# Nanobody mutations against an MPN domain-containing protein from Chloroflexota

This site on an MPN domain-containing protein from Chloroflexota poses a problem of mixed chemistry. Aromatic and aliphatic side chains lie close to acidic residues and exposed backbone, so a binder must cover nonpolar surface while supplying partners for the polar groups it buries. All structures and outcomes here were computed, and none was measured in an experiment.

Target sequence, possibly one domain of the protein: MKISRRELLLIKQHAEFETPNECCGILGGKNNQVKNVYQIDNVVASPTRYLMDPEQQLKATLDLENRGLEIIGFYHSHTNSEAYPSSTDVRMAVQSGWLDILYILISVKDSEVKAYKIESNGEIIEQDVIICDD

Starting nanobody (VHH): QVQLVESGGGLVRPGGSLRLSCAASGSISSFLFMGWYRQAPGKQRELVARISIGGSTKYADSVKGRFTISRDNAKNAVYLQMNSLKPEDTAVYYCNAFRLIYGPLDYWGQGTQVTVSS

Residues were numbered sequentially along each chain, without an antibody numbering scheme. Each trial mutated the best design so far and was compared with it.

## 1. Tyrosine 102 to phenylalanine

Changing tyrosine 102 to phenylalanine in CDR3 was predicted to improve binding. The ring stayed against target Tyr50, Phe74, Met92 and Tyr103 and added contact with Ser96 and Trp98. The tyrosine hydroxyl had made no hydrogen bond to the target, so removing it probably suited this largely nonpolar pocket. The mutation was kept.

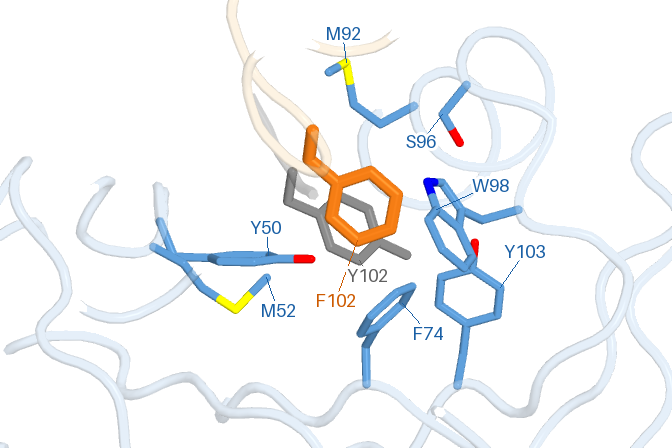
Tyrosine 102 to phenylalanine near target Tyr50, Phe74, Met92 and Tyr103, with the old side chain gray, the new one orange and target residues blue. Here and below, any dashes link polar atoms that lie close in one sampled model; only those that persist from model to model count as bonds in the text.

## 2. Aspartate 106 to asparagine

Mutating aspartate 106 to asparagine in CDR3 was predicted to impair binding greatly. The aspartate had only grazed target Gln95 and Ser96, whereas the neutral amide hydrogen-bonded to their backbone. Elsewhere, binder Phe102 lost target Trp98, among other shifts. The contacts did not readily explain so large a setback.

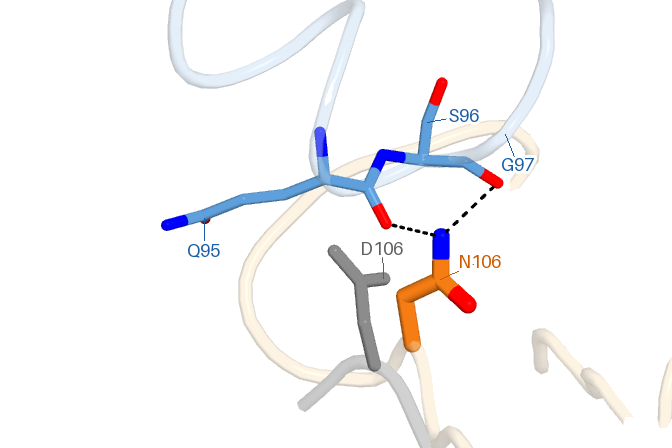
Aspartate 106 to asparagine beside target Gln95, Ser96 and Gly97.

## 3. Leucine 32 to phenylalanine

A large loss of binding was predicted for leucine 32 to phenylalanine in CDR1. Leucine had rested on a target helix at Gln57, Leu58 and Thr61, but the mutant could not be placed reliably. A rigid ring may have been too bulky there.

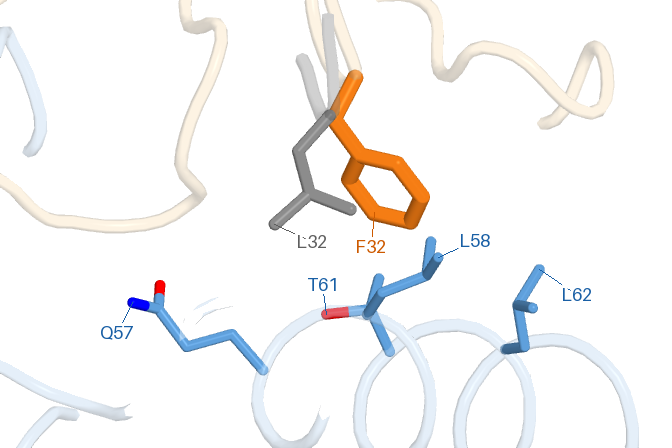
Leucine 32 to phenylalanine by target Gln57, Leu58, Thr61 and Leu62.

## 4. Serine 30 to glycine and arginine 99 to leucine

Together, serine 30 to glycine in CDR1 and arginine 99 to leucine in CDR3 were predicted to impair binding. Neither position touched the target consistently, before or after. Binder Ile53 and Ile101 lost contact with target Leu58 and Met52, respectively, hinting at an indirect effect on loop shape.

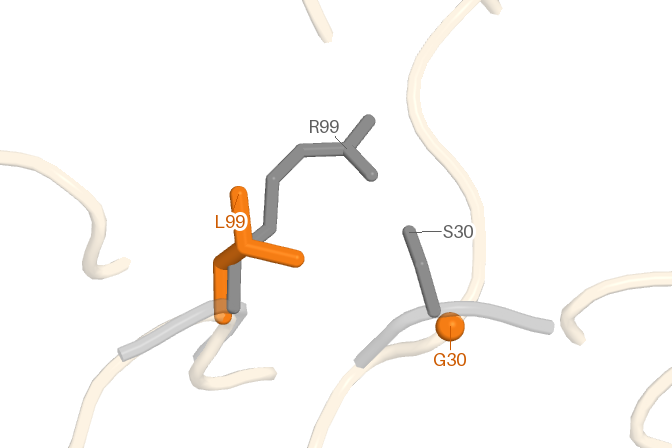
Serine 30 to glycine and arginine 99 to leucine, with no target residue near enough to draw.

## 5. Serine 52 to threonine

Serine 52 to threonine, in CDR2, was predicted to impair binding severely. Both hydroxyls hydrogen-bonded to target Glu65, and the only loss was between binder Ile101 and target Met52. The added methyl may have strained the loop, but the contacts left the cause unclear.

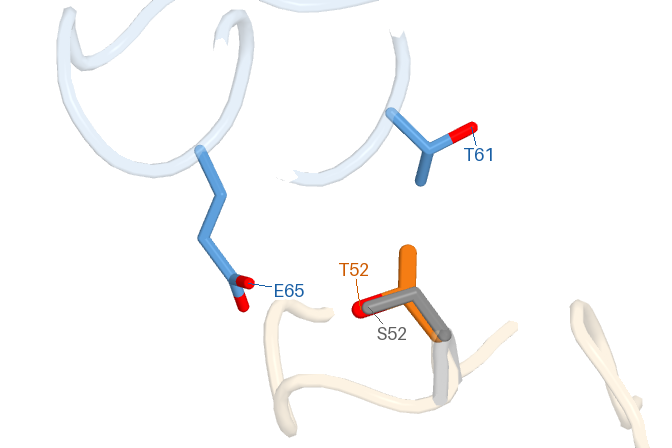
Serine 52 to threonine near target Thr61 and Glu65.

## 6. Serine 30 to glycine and phenylalanine 98 to glutamine

Pairing serine 30 to glycine with phenylalanine 98 to glutamine in CDR3 was predicted to improve binding greatly. Binder position 30 still made no lasting contact. Binder Phe98 had simply lain against target Ser96, while glutamine hydrogen-bonded to that residue's backbone and to target Trp98. An amide plausibly suited these polar groups better, although neither mutation was tested alone. Both were carried forward.

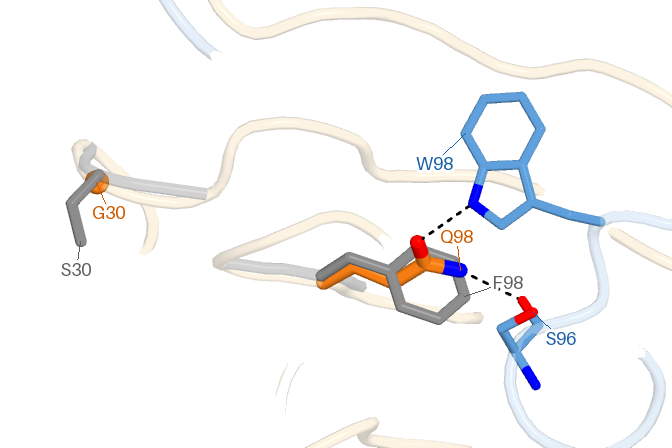
Phenylalanine 98 to glutamine and serine 30 to glycine, with target Ser96 and Trp98.

## 7. Leucine 100 to tyrosine and phenylalanine 102 to isoleucine

Predicted binding was impaired by leucine 100 to tyrosine with phenylalanine 102 to isoleucine, both in CDR3. The tyrosine kept leucine's contact with target Pro54 but lost Gln57. The isoleucine retained target Phe74, Met92 and Tyr103 while giving up Tyr50, Met52, Ser96 and Trp98. Either change in shape could have been responsible.

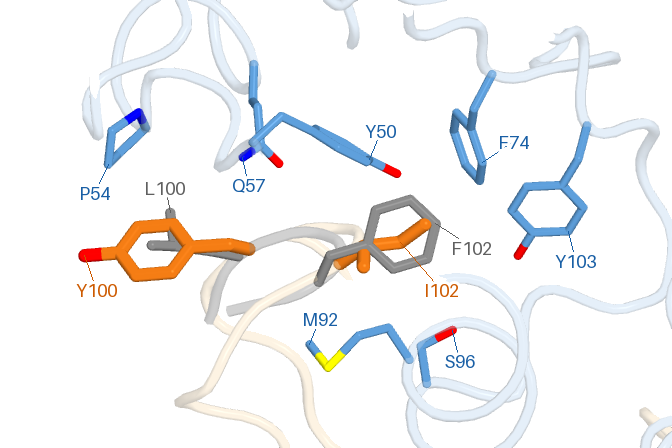
Leucine 100 to tyrosine and phenylalanine 102 to isoleucine, with target Pro54, Gln57, Phe74, Met92 and Tyr103.

## 8. Isoleucine 53 to phenylalanine and serine 56 to tyrosine

In CDR2, isoleucine 53 to phenylalanine plus serine 56 to tyrosine was predicted to impair binding sharply. The phenylalanine packed on target Leu58, which isoleucine had only brushed. The tyrosine extended serine's contact with target Glu65 to Glu70 and the Leu69 backbone. However, binder Lys58 lost its salt bridge to target Asp100, which may have outweighed the gains.

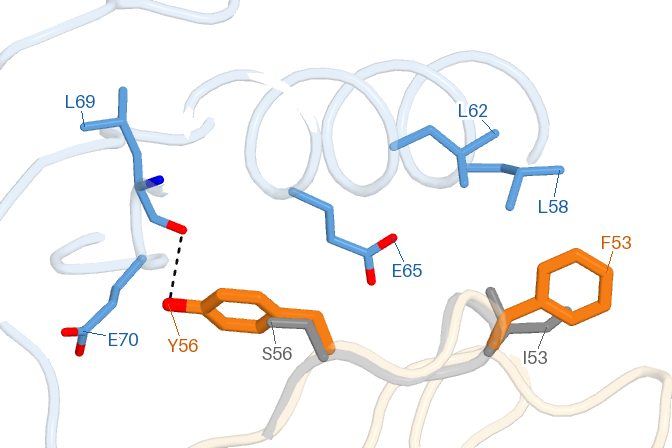
Isoleucine 53 to phenylalanine and serine 56 to tyrosine near target Leu58, Glu65, Leu69 and Glu70.

## 9. Isoleucine 101 to leucine and phenylalanine 102 to serine

The CDR3 combination of isoleucine 101 to leucine and phenylalanine 102 to serine was predicted to impair binding. Leucine kept target Gln57, Phe74 and Trp98, trading Met52 for Ile26 and Ile71. Serine barely reached the target, and binder Gln98 lost its bond to the target's Ser96 backbone. Vacating the nonpolar pocket was a likely cost.

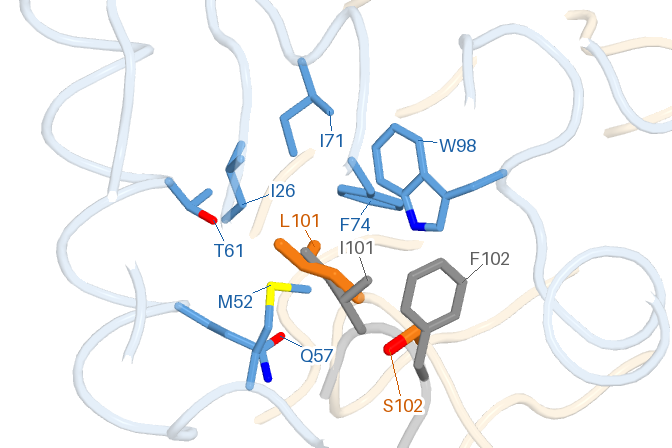
Isoleucine 101 to leucine and phenylalanine 102 to serine, with target Ile26, Met52, Gln57, Ile71, Phe74 and Trp98.

## 10. Arginine 50 to serine

Arginine 50 to serine in CDR2 brought a large predicted impairment of binding. Arginine had lain against target Trp98 and formed a salt bridge with target Asp100. With serine, which is short and uncharged, no dependable complex emerged, suggesting that arginine's reach and charge helped anchor the nanobody.

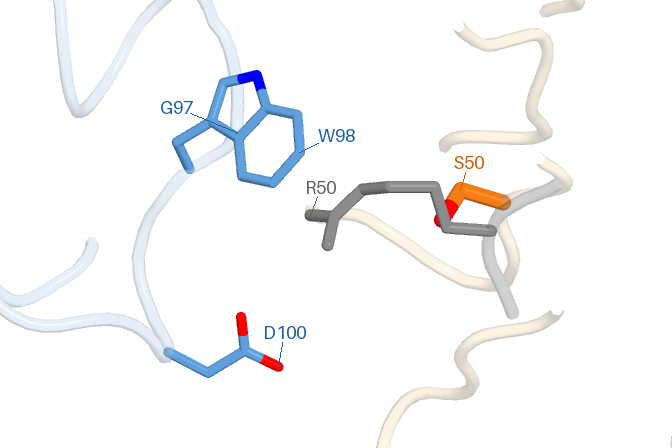
Arginine 50 to serine by target Gly97, Trp98 and Asp100.

## 11. Leucine 32 to threonine and serine 56 to valine

Binding was predicted to suffer badly from leucine 32 to threonine with serine 56 to valine. Threonine held only target Thr61, losing Gln57 and Leu58, while valine touched target Glu65 as serine had. Thinner packing on the helix and a nonpolar group beside a carboxylate could each have contributed.

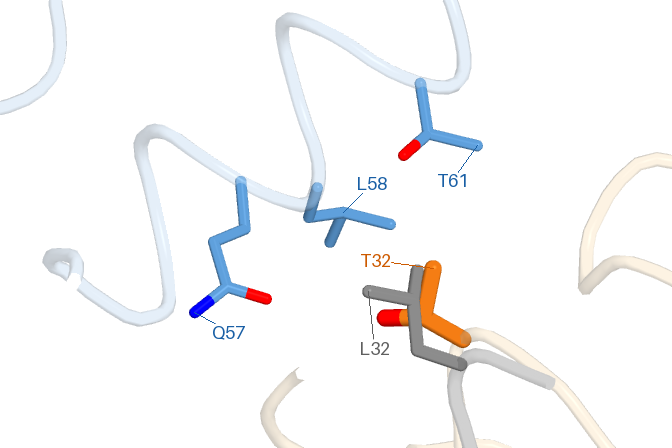
Leucine 32 to threonine against target Gln57, Leu58 and Thr61.

## 12. Leucine 32 to phenylalanine

Retried with binder Gly30 and Gln98 present, leucine 32 to phenylalanine was again predicted to impair binding greatly. Leucine's fit against the target helix gave way to an uncertain binding mode, as in trial 3, supporting the idea of a size limit.

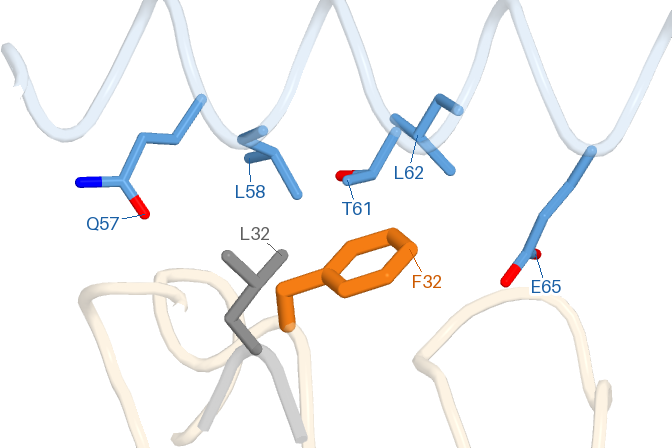
Leucine 32 to phenylalanine with target Gln57, Leu58, Thr61, Leu62 and Glu65.

## 13. Arginine 50 to proline and leucine 100 to methionine

Arginine 50 to proline, combined with leucine 100 to methionine, was predicted to impair binding heavily. Proline still touched target Trp98 but could not form the salt bridge to target Asp100. Methionine kept target Pro54 and swapped Gln57 for Leu51, and binder Tyr37 left target Gly97. The missing charge was a plausible cause, consistent with trial 10, though proline also constrains the backbone.

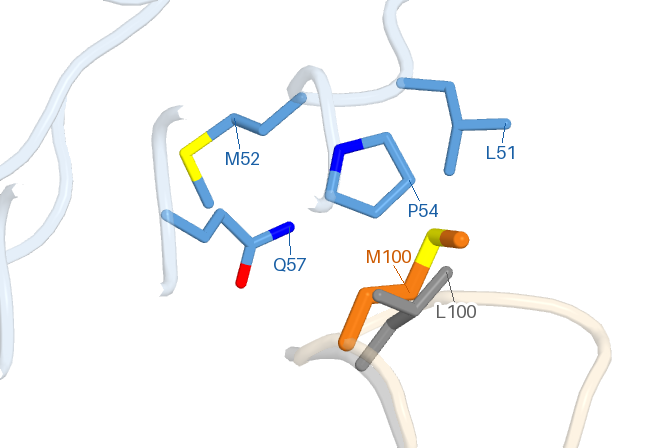
Leucine 100 to methionine near target Leu51, Met52, Pro54 and Gln57.

## 14. Serine 52 to threonine and glutamine 98 to arginine

A steep fall in predicted binding followed serine 52 to threonine with glutamine 98 to arginine. Serine had hydrogen-bonded to target Glu65, and glutamine to target Ser96 and Trp98, but the mutant had no trustworthy placement. Because the threonine had already fared poorly alone, arginine's share was unknown.

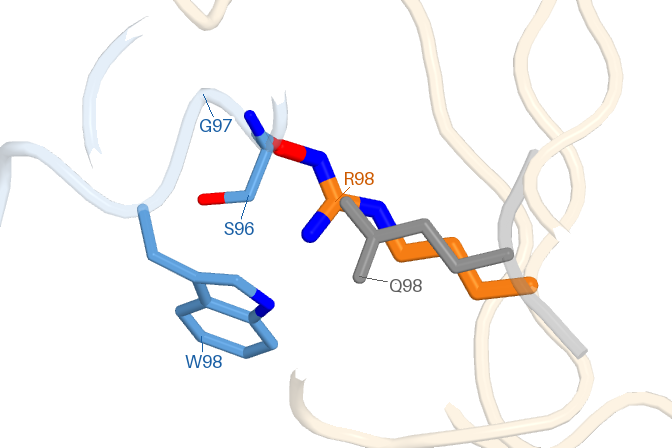
Glutamine 98 to arginine beside target Ser96, Gly97 and Trp98.

## 15. Isoleucine 53 to phenylalanine and phenylalanine 102 to leucine

Isoleucine 53 to phenylalanine with phenylalanine 102 to leucine was predicted to impair binding markedly. Binder position 53 still only skimmed target Leu58, and the new leucine's contacts narrowed to target Phe74, Met92 and Trp98. Binder Lys58 lost its salt bridge to target Asp100, as in trial 8, casting suspicion on the shared Phe53.

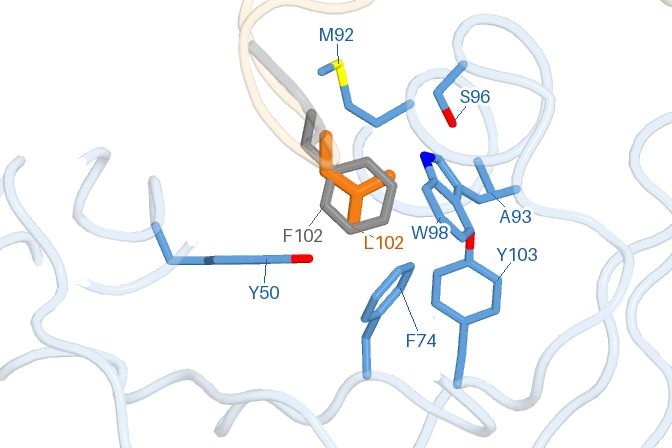
Phenylalanine 102 to leucine among target Tyr50, Phe74, Met92, Trp98 and Tyr103.

## 16. Phenylalanine 102 to leucine and aspartate 106 to asparagine

Combining phenylalanine 102 to leucine with aspartate 106 to asparagine was predicted to improve binding, and both were kept. Leucine covered less of the pocket than the ring had, packing on target Phe74, Met92 and Tyr103. Asparagine hydrogen-bonded to the target backbone at Gln95, where aspartate had used Ser96, and binder Pro104 gained target Leu51. Both mutations had appeared in unfavorable trials, so their effects seemed to depend on the surrounding sequence.

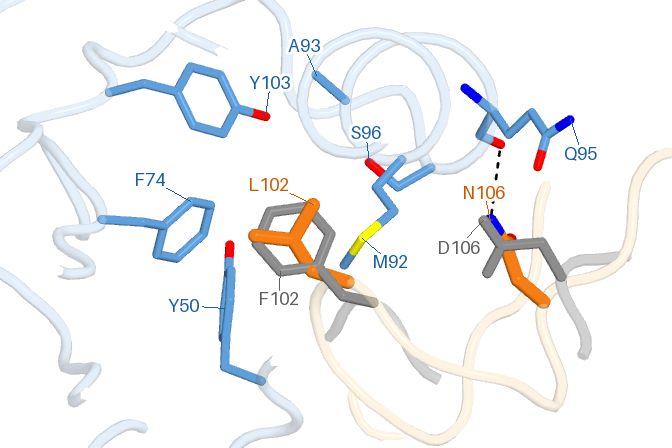
Phenylalanine 102 to leucine and aspartate 106 to asparagine, with target Phe74, Met92, Gln95, Ser96 and Tyr103.

## The resulting design and what the target favors

Trial 16 gave the best design overall, with a confidently modelled interface and far better predicted binding than the start. Its net mutations were serine 30 to glycine, phenylalanine 98 to glutamine, tyrosine 102 to leucine and aspartate 106 to asparagine.

Final sequence: QVQLVESGGGLVRPGGSLRLSCAASGSISGFLFMGWYRQAPGKQRELVARISIGGSTKYADSVKGRFTISRDNAKNAVYLQMNSLKPEDTAVYYCNAQRLILGPLNYWGQGTQVTVSS

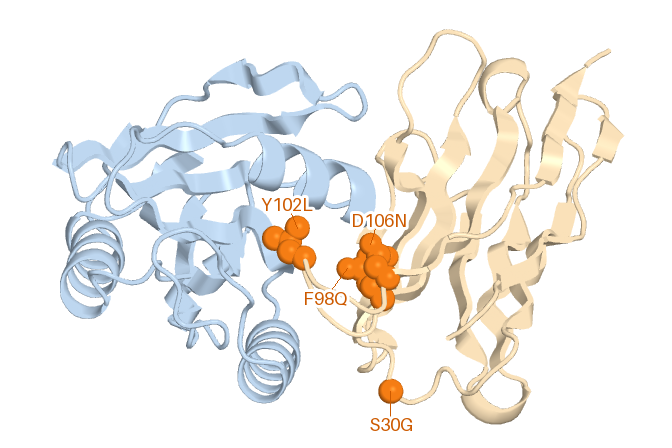
The whole final complex, with the target pale blue, the binder pale orange and side chains that differ from the start as orange spheres.

The predictions favored a nonpolar center: binder Leu32 on the target helix around Leu58, Ile101 against target Phe74 and Trp98, and leucine or phenylalanine at binder position 102 between target Phe74, Met92 and Tyr103. Isoleucine reached those same residues in an unfavorable pair, so contact alone was no guarantee.

Around that center, they favored polar partners. Binder Arg50 and Lys58 paired with target Asp100, and small Ser52 and Ser56 met target Glu65. Binder Gln98 and Asn106, with framework Tyr37 and Trp108, bonded to the target backbone from Gln95 to Gly97, though asparagine was favored only alongside Gly30, Gln98 and Leu102.

The predictions argued against phenylalanine at binder position 32, threonine at 52 and removing Arg50. Less certainly, since they were tested only in pairs, they disfavored aromatic rings at 53, 56 and 100, threonine at 32 and serine at 102.